# Redesigning a three-helix face against a bacterial ferredoxin

Target, a bacterial ferredoxin (possibly one domain of it): MPKLRIKVDRDLCIGAASCVTVAPIYFALNSDNKAYPKEPGLPDEPTVHERVIEVSDSEKEAILLAAQSCPTLAIFIHDEETGEQIFPSV

Starting binder, a 90-residue minibinder: SIMKRFLNFNLRERRRYKRGEFKNSLEAQIEILKKLAELVGDLKEEVEELEKELENVKSDEDRKKFQKKINKVKKKLVDKFQAKKAKENQ

The two are predicted to dock like this:
């Protein structure tokens, strides 16, 4: 299963909530109006802006679409095992 | 689908944000809410009132209060978008 490192840059994030709209299982807004990554089935940790999760290929696509929806490109996704930056693509 | 329409809209808004076409992040957030209201077919009047009210936001204190108003409408629209998306997938 893909193992993704998901990071929301809190300086870039303007709280547009596009990522939450696209993938509410994997993103939420905290009280500072910043997105944070979630792990399904675990308690929310609104102060954690970077998280590693194992997901299926279809879940990976949903997370990528959510990142693509961000108007300020505040979401960064890496393959945790290889270190490759998946999003934004170079 | 409403997901595809939302994603395409966000790509256009990202280009506008990079070009500096928004006065501030509040304006950019309201444009996203306007699109969500269009897609879900609800809350258009509430979003239009936020857009009018933005012109009266002058101080940092006003911006904080206004952000809270935006967040309430944002949550309603995100929830409604998810409900409509779920119906499309049936």

Ferredoxins are small iron-sulfur proteins that carry electrons. The site here was built from the target's 14–17 loop, the helix residues Ser18 to Val22, the stretch from Leu65 to Leu73, and a few neighbors such as Leu29 and Asn33. The binder met it with helices 1, 2 and 4. Every verdict on binding below is a prediction read from a modelled interface, and the structures were computed too; nothing was measured.

Each mutant was compared with the template, meaning the best design up to that point. A swap was carried forward only if it was predicted to beat the template.

## Helix 1 against the 68–73 stretch

The affinity conferred by R14W was predicted to trail that of the template by a wide margin. In the template, the binder's Arg14 on helix 1 hydrogen-bonded through its side chain to the backbone of the target's Gln68 and lay against Pro71 and Leu73. With tryptophan, the model no longer settled on a reliable placement. A likely reason is that the bulky ring lacked arginine's long, charged end.

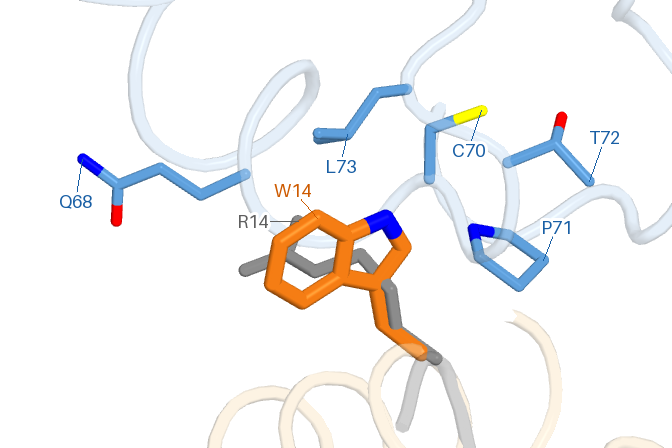
Close-up of R14W, with the old side chain in gray, the new one in orange and the target's Gln68, Cys70, Pro71, Thr72 and Leu73 in blue. The close-ups each come from a single predicted structure, whose polar contacts are dashed; the text follows the consensus of the predictions, so the two can differ.

R14A, at the same position, appeared detrimental to binding in the model, though the drop was less severe than a large one. Alanine has no polar group to replace the bond to Gln68 and little surface to offer Pro71 and Leu73. Again the predicted placement was unreliable, so the template kept Arg14.

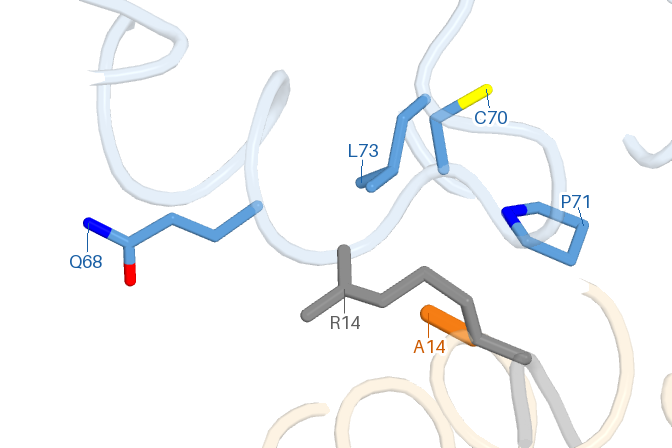
Close-up of R14A, with the target's Gln68, Cys70, Pro71 and Leu73.

With Y17N, the overall complex was predicted to be more loosely bound. The binder's Tyr17, one turn further along helix 1, had rested on the target's Ile14 and Thr72. Asparagine is smaller, more polar and has no aromatic ring, which probably left Ile14 poorly covered. No trustworthy pose came out of this mutant, and Tyr17 stayed.

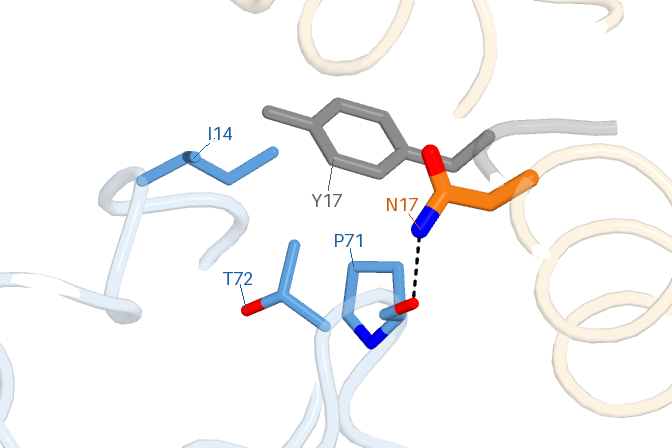
Close-up of Y17N, with the target's Ile14, Pro71 and Thr72.

## The Gly15 loop, between helices 2 and 4

Were the binder to take on K74W, the predicted result would be a large loss of binding. The binder's Lys74, on helix 4, did several jobs at once: its side chain hydrogen-bonded to the backbone of the target's Gly15 and to Asn33, while also lying against Ala17 and Leu29. Tryptophan is big enough to cover surface but carries no positive charge, which may be why the modelled interface lost its definition. Lys74 remained in the template.

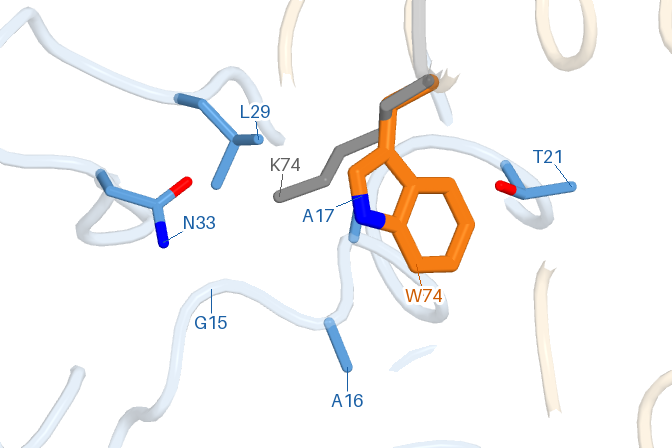
Close-up of K74W laid onto the earlier design's pose, with the target's Gly15, Ala16, Ala17, Thr21, Leu29 and Asn33.

The affinity conferred by Q29S was predicted to trail that of the template by a long way. The binder's Gln29, on helix 2, had used its side chain to hydrogen-bond to the backbone of the target's Ile14 and had touched Gly15. Serine is also polar, but much shorter, so it probably could not reach as well. The pose became uncertain and the swap was dropped.

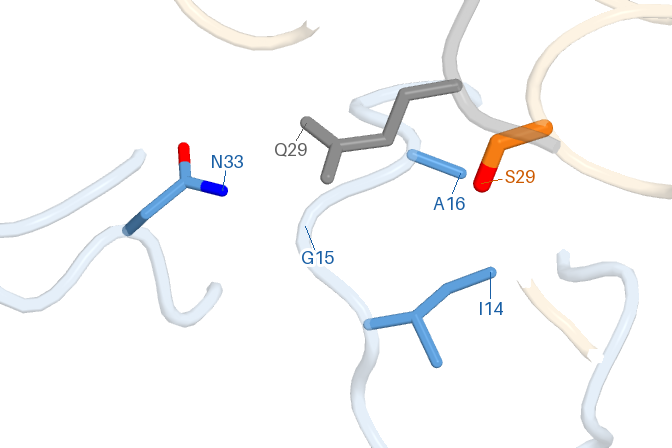
Close-up of Q29S, with the target's Ile14, Gly15, Ala16 and Asn33.

## The Val22 and Ala16 patches

L7S appeared strongly detrimental to binding in the prediction. The binder's Leu7, on helix 1, had packed against the target's Val22, a contact between two greasy side chains. Serine is small and polar, a poor partner for valine, and the model gave no dependable placement for it. Leu7 was kept.

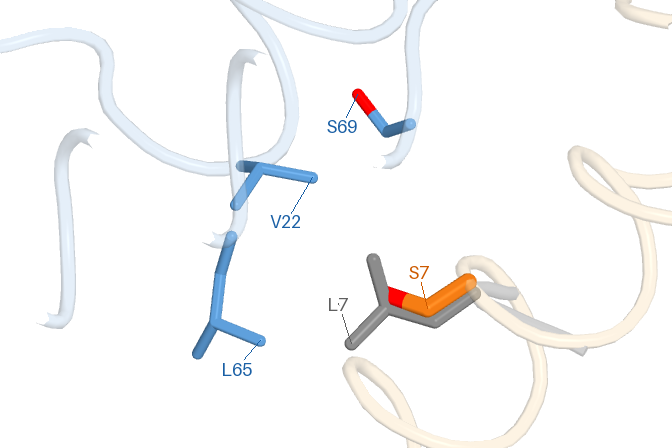
Close-up of L7S laid onto the earlier design's pose, with the target's Val22, Leu65 and Ser69.

With I32A, the overall complex was predicted to be much more loosely bound. This was less obvious from the contacts, because the binder's Ile32 on helix 2 only grazed the target's Ala16 and Ser18 in the template. Alanine keeps the nonpolar character but gives up most of the bulk, and that loss may have mattered more than the light contact suggested. The resulting pose was unreliable, and Ile32 stayed.

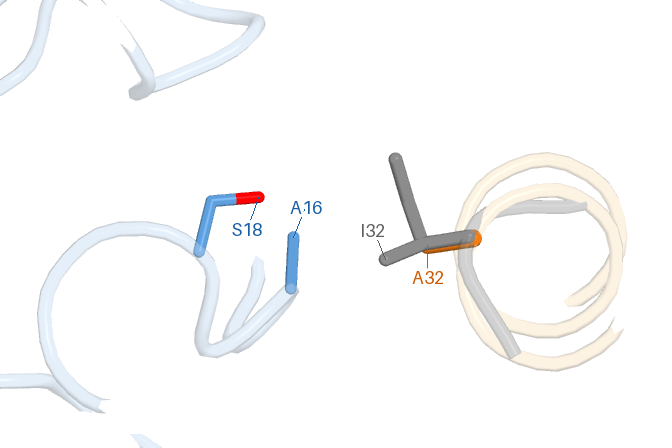
Close-up of I32A laid onto the earlier design's pose, with the target's Ala16 and Ser18.

## Helix 4 and a return to Arg14

Were the binder to take on K85E, the predicted result would be a loss of binding. The binder's Lys85, near the end of helix 4, had no steady contact with the target, so the contacts do not explain this outcome. The swap reversed a charge, but whether that was the cause cannot be told from the model, which also lost confidence in the pose. The template was unchanged.

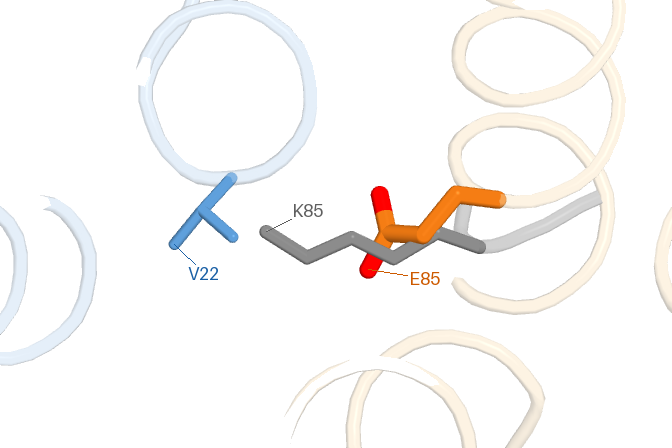
Close-up of K85E, with the target's Val22.

The affinity conferred by K74S was predicted to trail that of the template by a large margin. This swap removed the same lysine that had bonded to the target's Gly15 backbone and Asn33 and lain along Ala17 and Leu29. Serine can form hydrogen bonds, but it is short and uncharged. Together with K74W, this suggests that neither polarity alone nor bulk alone could stand in for a long, charged side chain here.

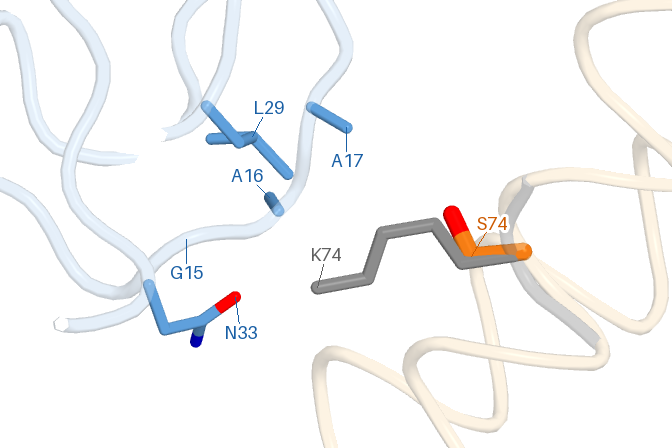
Close-up of K74S laid onto the earlier design's pose, with the target's Gly15, Ala16, Ala17, Leu29 and Asn33.

R14G appeared detrimental to binding, again as a plain rather than a large predicted drop. Glycine has no side chain, so the link to the target's Gln68 backbone and the cover over Pro71 and Leu73 had nothing to come from. Glycine also tends to loosen helices, which could have added to the harm. The pose was not dependable, and Arg14 was retained.

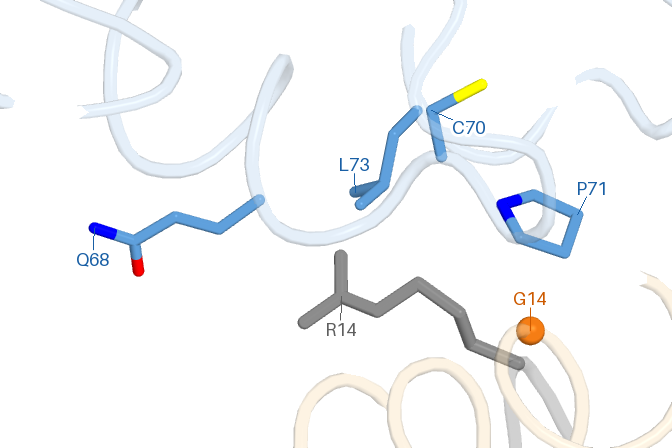
Close-up of R14G, with the target's Gln68, Cys70, Pro71 and Leu73.

With V78I, the overall complex was predicted to be much more tightly bound. The binder's Val78, in the middle of helix 4, had only skimmed the target's Val20 and Thr21. Isoleucine, one carbon larger and just as nonpolar, packed firmly against both. The binder's Ile32, on helix 2, also gained a proper contact with Ala16. The extra bulk probably filled space that valine had left open. This swap was carried forward, so Ile78 belonged to the template from here on.

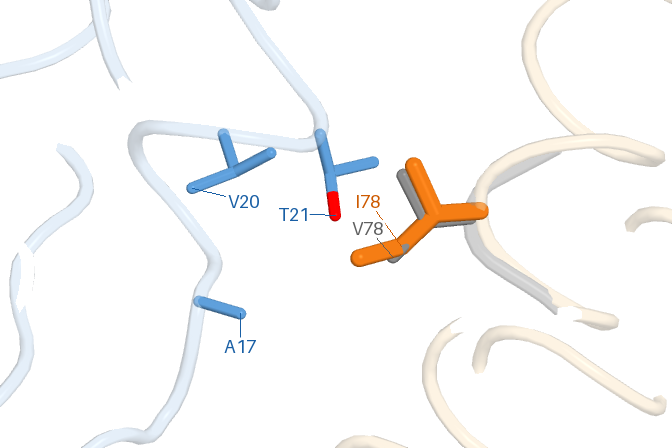
Close-up of V78I, with the target's Ala17, Val20 and Thr21.

Were the binder to take on Q82H, the predicted result would be a large loss of binding. The binder's Gln82, one turn after Ile78, had hydrogen-bonded through its side chain to the backbone of the target's Thr21 and touched Pro24. Histidine is polar too, but its rigid ring is shaped differently from glutamine's flexible chain and may not have fitted the same place. The pose lost its reliability, and Gln82 stayed.

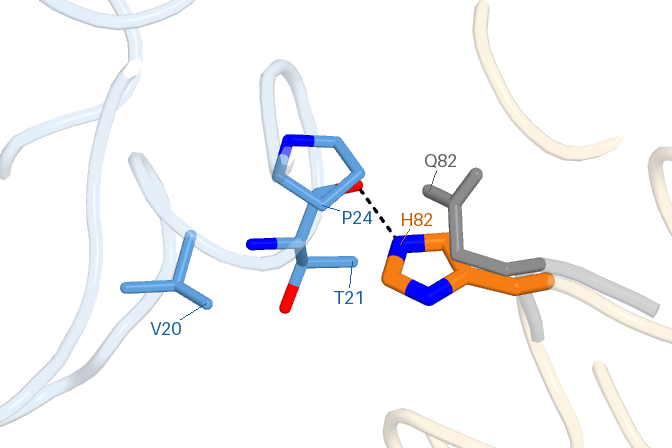
Close-up of Q82H, with the target's Val20, Thr21 and Pro24.

## Leu7 and Ile32 beside the new Ile78

The affinity conferred by L7V was predicted to trail that of the template, by a plain margin. The binder's Leu7 had sat on the target's Val22; Val7 contacted Leu65 instead. Elsewhere, Ile32 lost its contact with Ala16 and Ile78 lost its contact with Val20. Valine is still nonpolar but smaller, so the likely problem was size rather than polarity. Leu7 was kept.

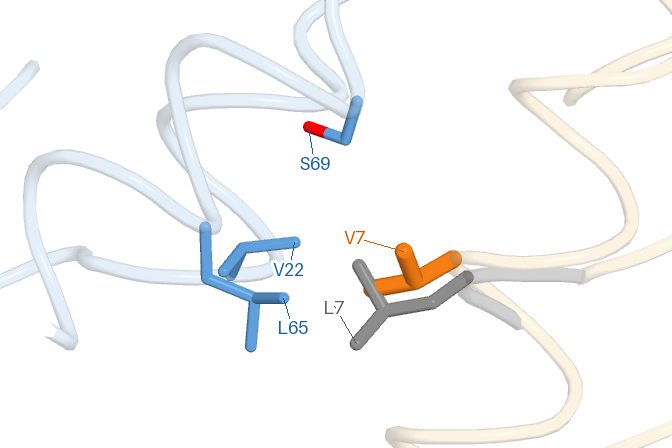
Close-up of L7V, with the target's Val22, Leu65 and Ser69.

I32E appeared strongly detrimental to binding in the model. By now the binder's Ile32 was packed on the target's Ala16, and glutamate put a negative charge where a greasy side chain had been. Burying charge against alanine is usually costly, which fits the drop. No reliable pose emerged, and the isoleucine remained.

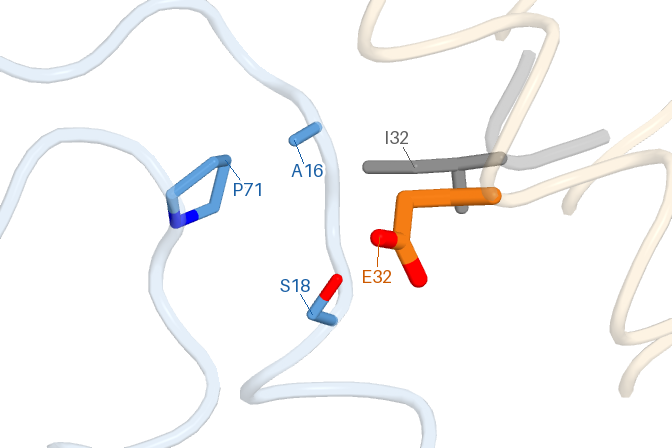
Close-up of I32E laid onto the earlier design's pose, with the target's Ala16, Ser18 and Pro71.

With L7Q, the overall complex was predicted to be far more loosely bound. Glutamine is about as long as leucine, but its polar end is a poor match for the target's Val22, which Leu7 had covered. The predicted placement was again undependable. Among the replacements for Leu7, the two polar ones were predicted to cost more than valine did.

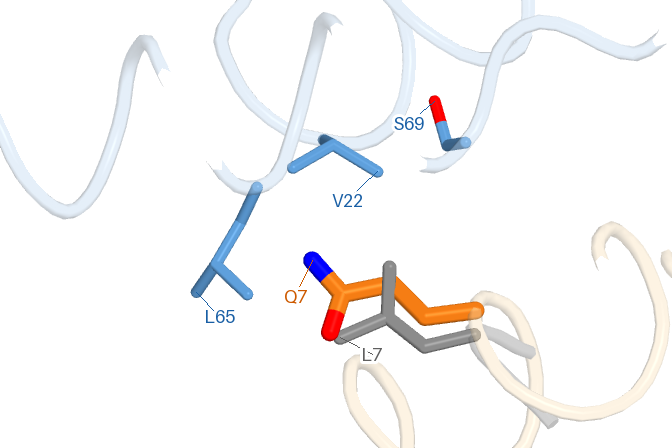
Close-up of L7Q laid onto the earlier design's pose, with the target's Val22, Leu65 and Ser69.

## Position 10, facing Ser18, Ser69 and Pro71

Were the binder to take on N10M, the predicted result would be a large improvement in binding. The binder's Asn10, on helix 1, had hydrogen-bonded to the target's Ser18 and touched Ser69. Met10 gave up that bond but packed on Ser18, Ser69 and Pro71. Ile78 lost its contact with Thr21, though it still held Val20. A long, flexible, nonpolar side chain apparently gained more by spreading over this surface than the single hydrogen bond had been worth. Met10 joined Ile78 in the template.

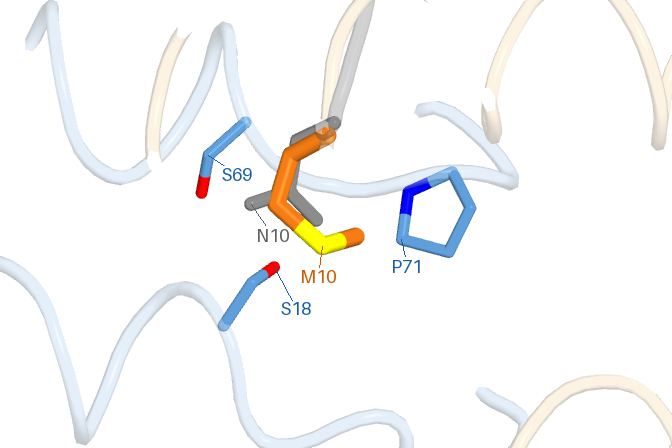
Close-up of N10M, with the target's Ser18, Ser69 and Pro71.

The affinity conferred by I78V, which put the original valine back on helix 4, was predicted to trail that of the template by a wide margin. Ile78 had packed on the target's Val20; Val78 only brushed Ala17, Val20 and Thr21. The smaller side chain probably could not fill the gap, in line with the earlier gain from V78I. Ile78 stayed.

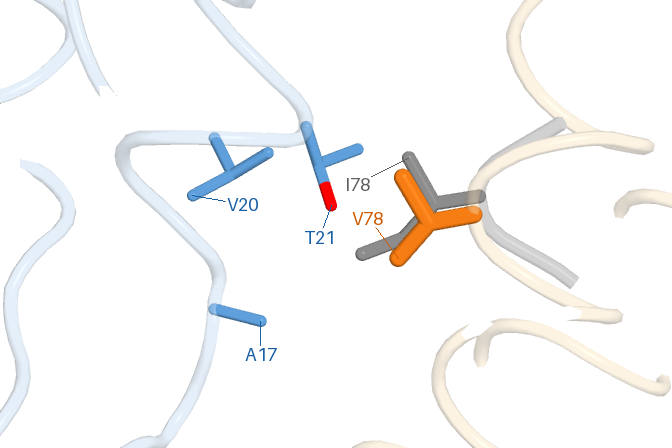
Close-up of I78V, with the target's Ala17, Val20 and Thr21.

M10V appeared strongly detrimental to binding in the prediction. Met10 had covered the target's Ser18, Ser69 and Pro71, whereas Val10 kept only Ser69. The binder's Leu7 also lost its contact with Val22. Valine is nonpolar like methionine but much shorter, so reach was probably what went missing. The template kept Met10.

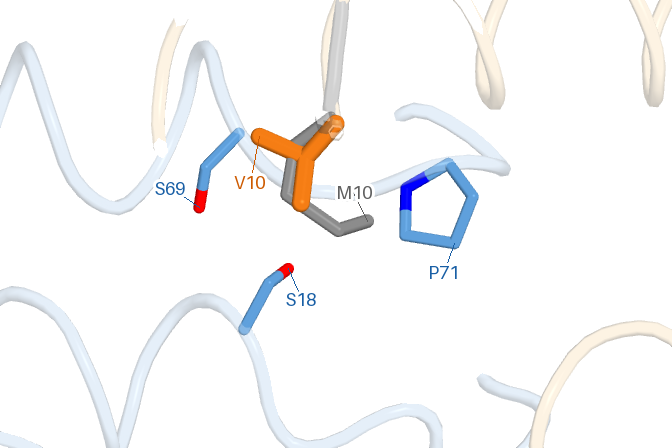
Close-up of M10V, with the target's Ser18, Ser69 and Pro71.

## The best design and what this target wants

The overall best was the template carrying V78I and N10M, predicted to bind far better than the starting design: SIMKRFLNFMLRERRRYKRGEFKNSLEAQIEILKKLAELVGDLKEEVEELEKELENVKSDEDRKKFQKKINKVKKKLIDKFQAKKAKENQ

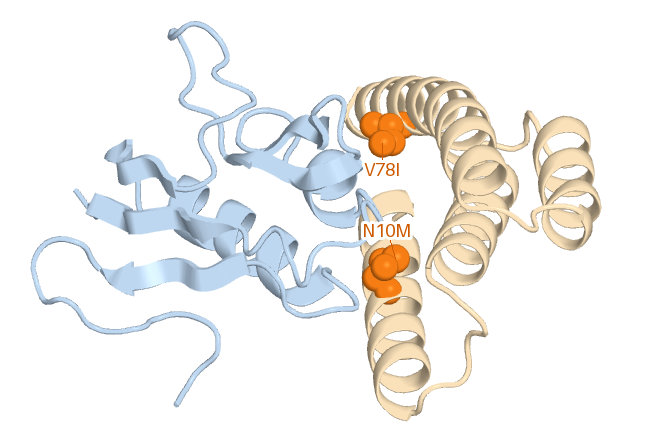
The whole final complex, with the target in pale blue, the binder in pale orange and the side chains that differ from the start as orange spheres.

The predictions favored a greasy core flanked by long polar side chains. In the core, position 7 wanted leucine over Val22, position 32 wanted isoleucine by Ala16, position 78 wanted isoleucine rather than valine against Val20, and position 10 wanted methionine across Ser18, Ser69 and Pro71. Shortening any of these was predicted to hurt, as was adding polarity at 7 or charge at 32.

Around that core, the target offered backbone groups that long side chains could reach: Arg14 to Gln68, Gln29 to Ile14, Lys74 to Gly15 and Gln82 to Thr21. No replacement tried at these positions held up in the predictions, including bulky tryptophan at 14 and 74. Tyr17 appeared to matter for covering Ile14 and Thr72, though only asparagine was tried there. Met3, Phe6 and Phe81 also touched the Thr21 and Val22 area, but they were never varied, so their importance is inferred from contacts alone. Lys85 is best left as lysine, for reasons the model did not show.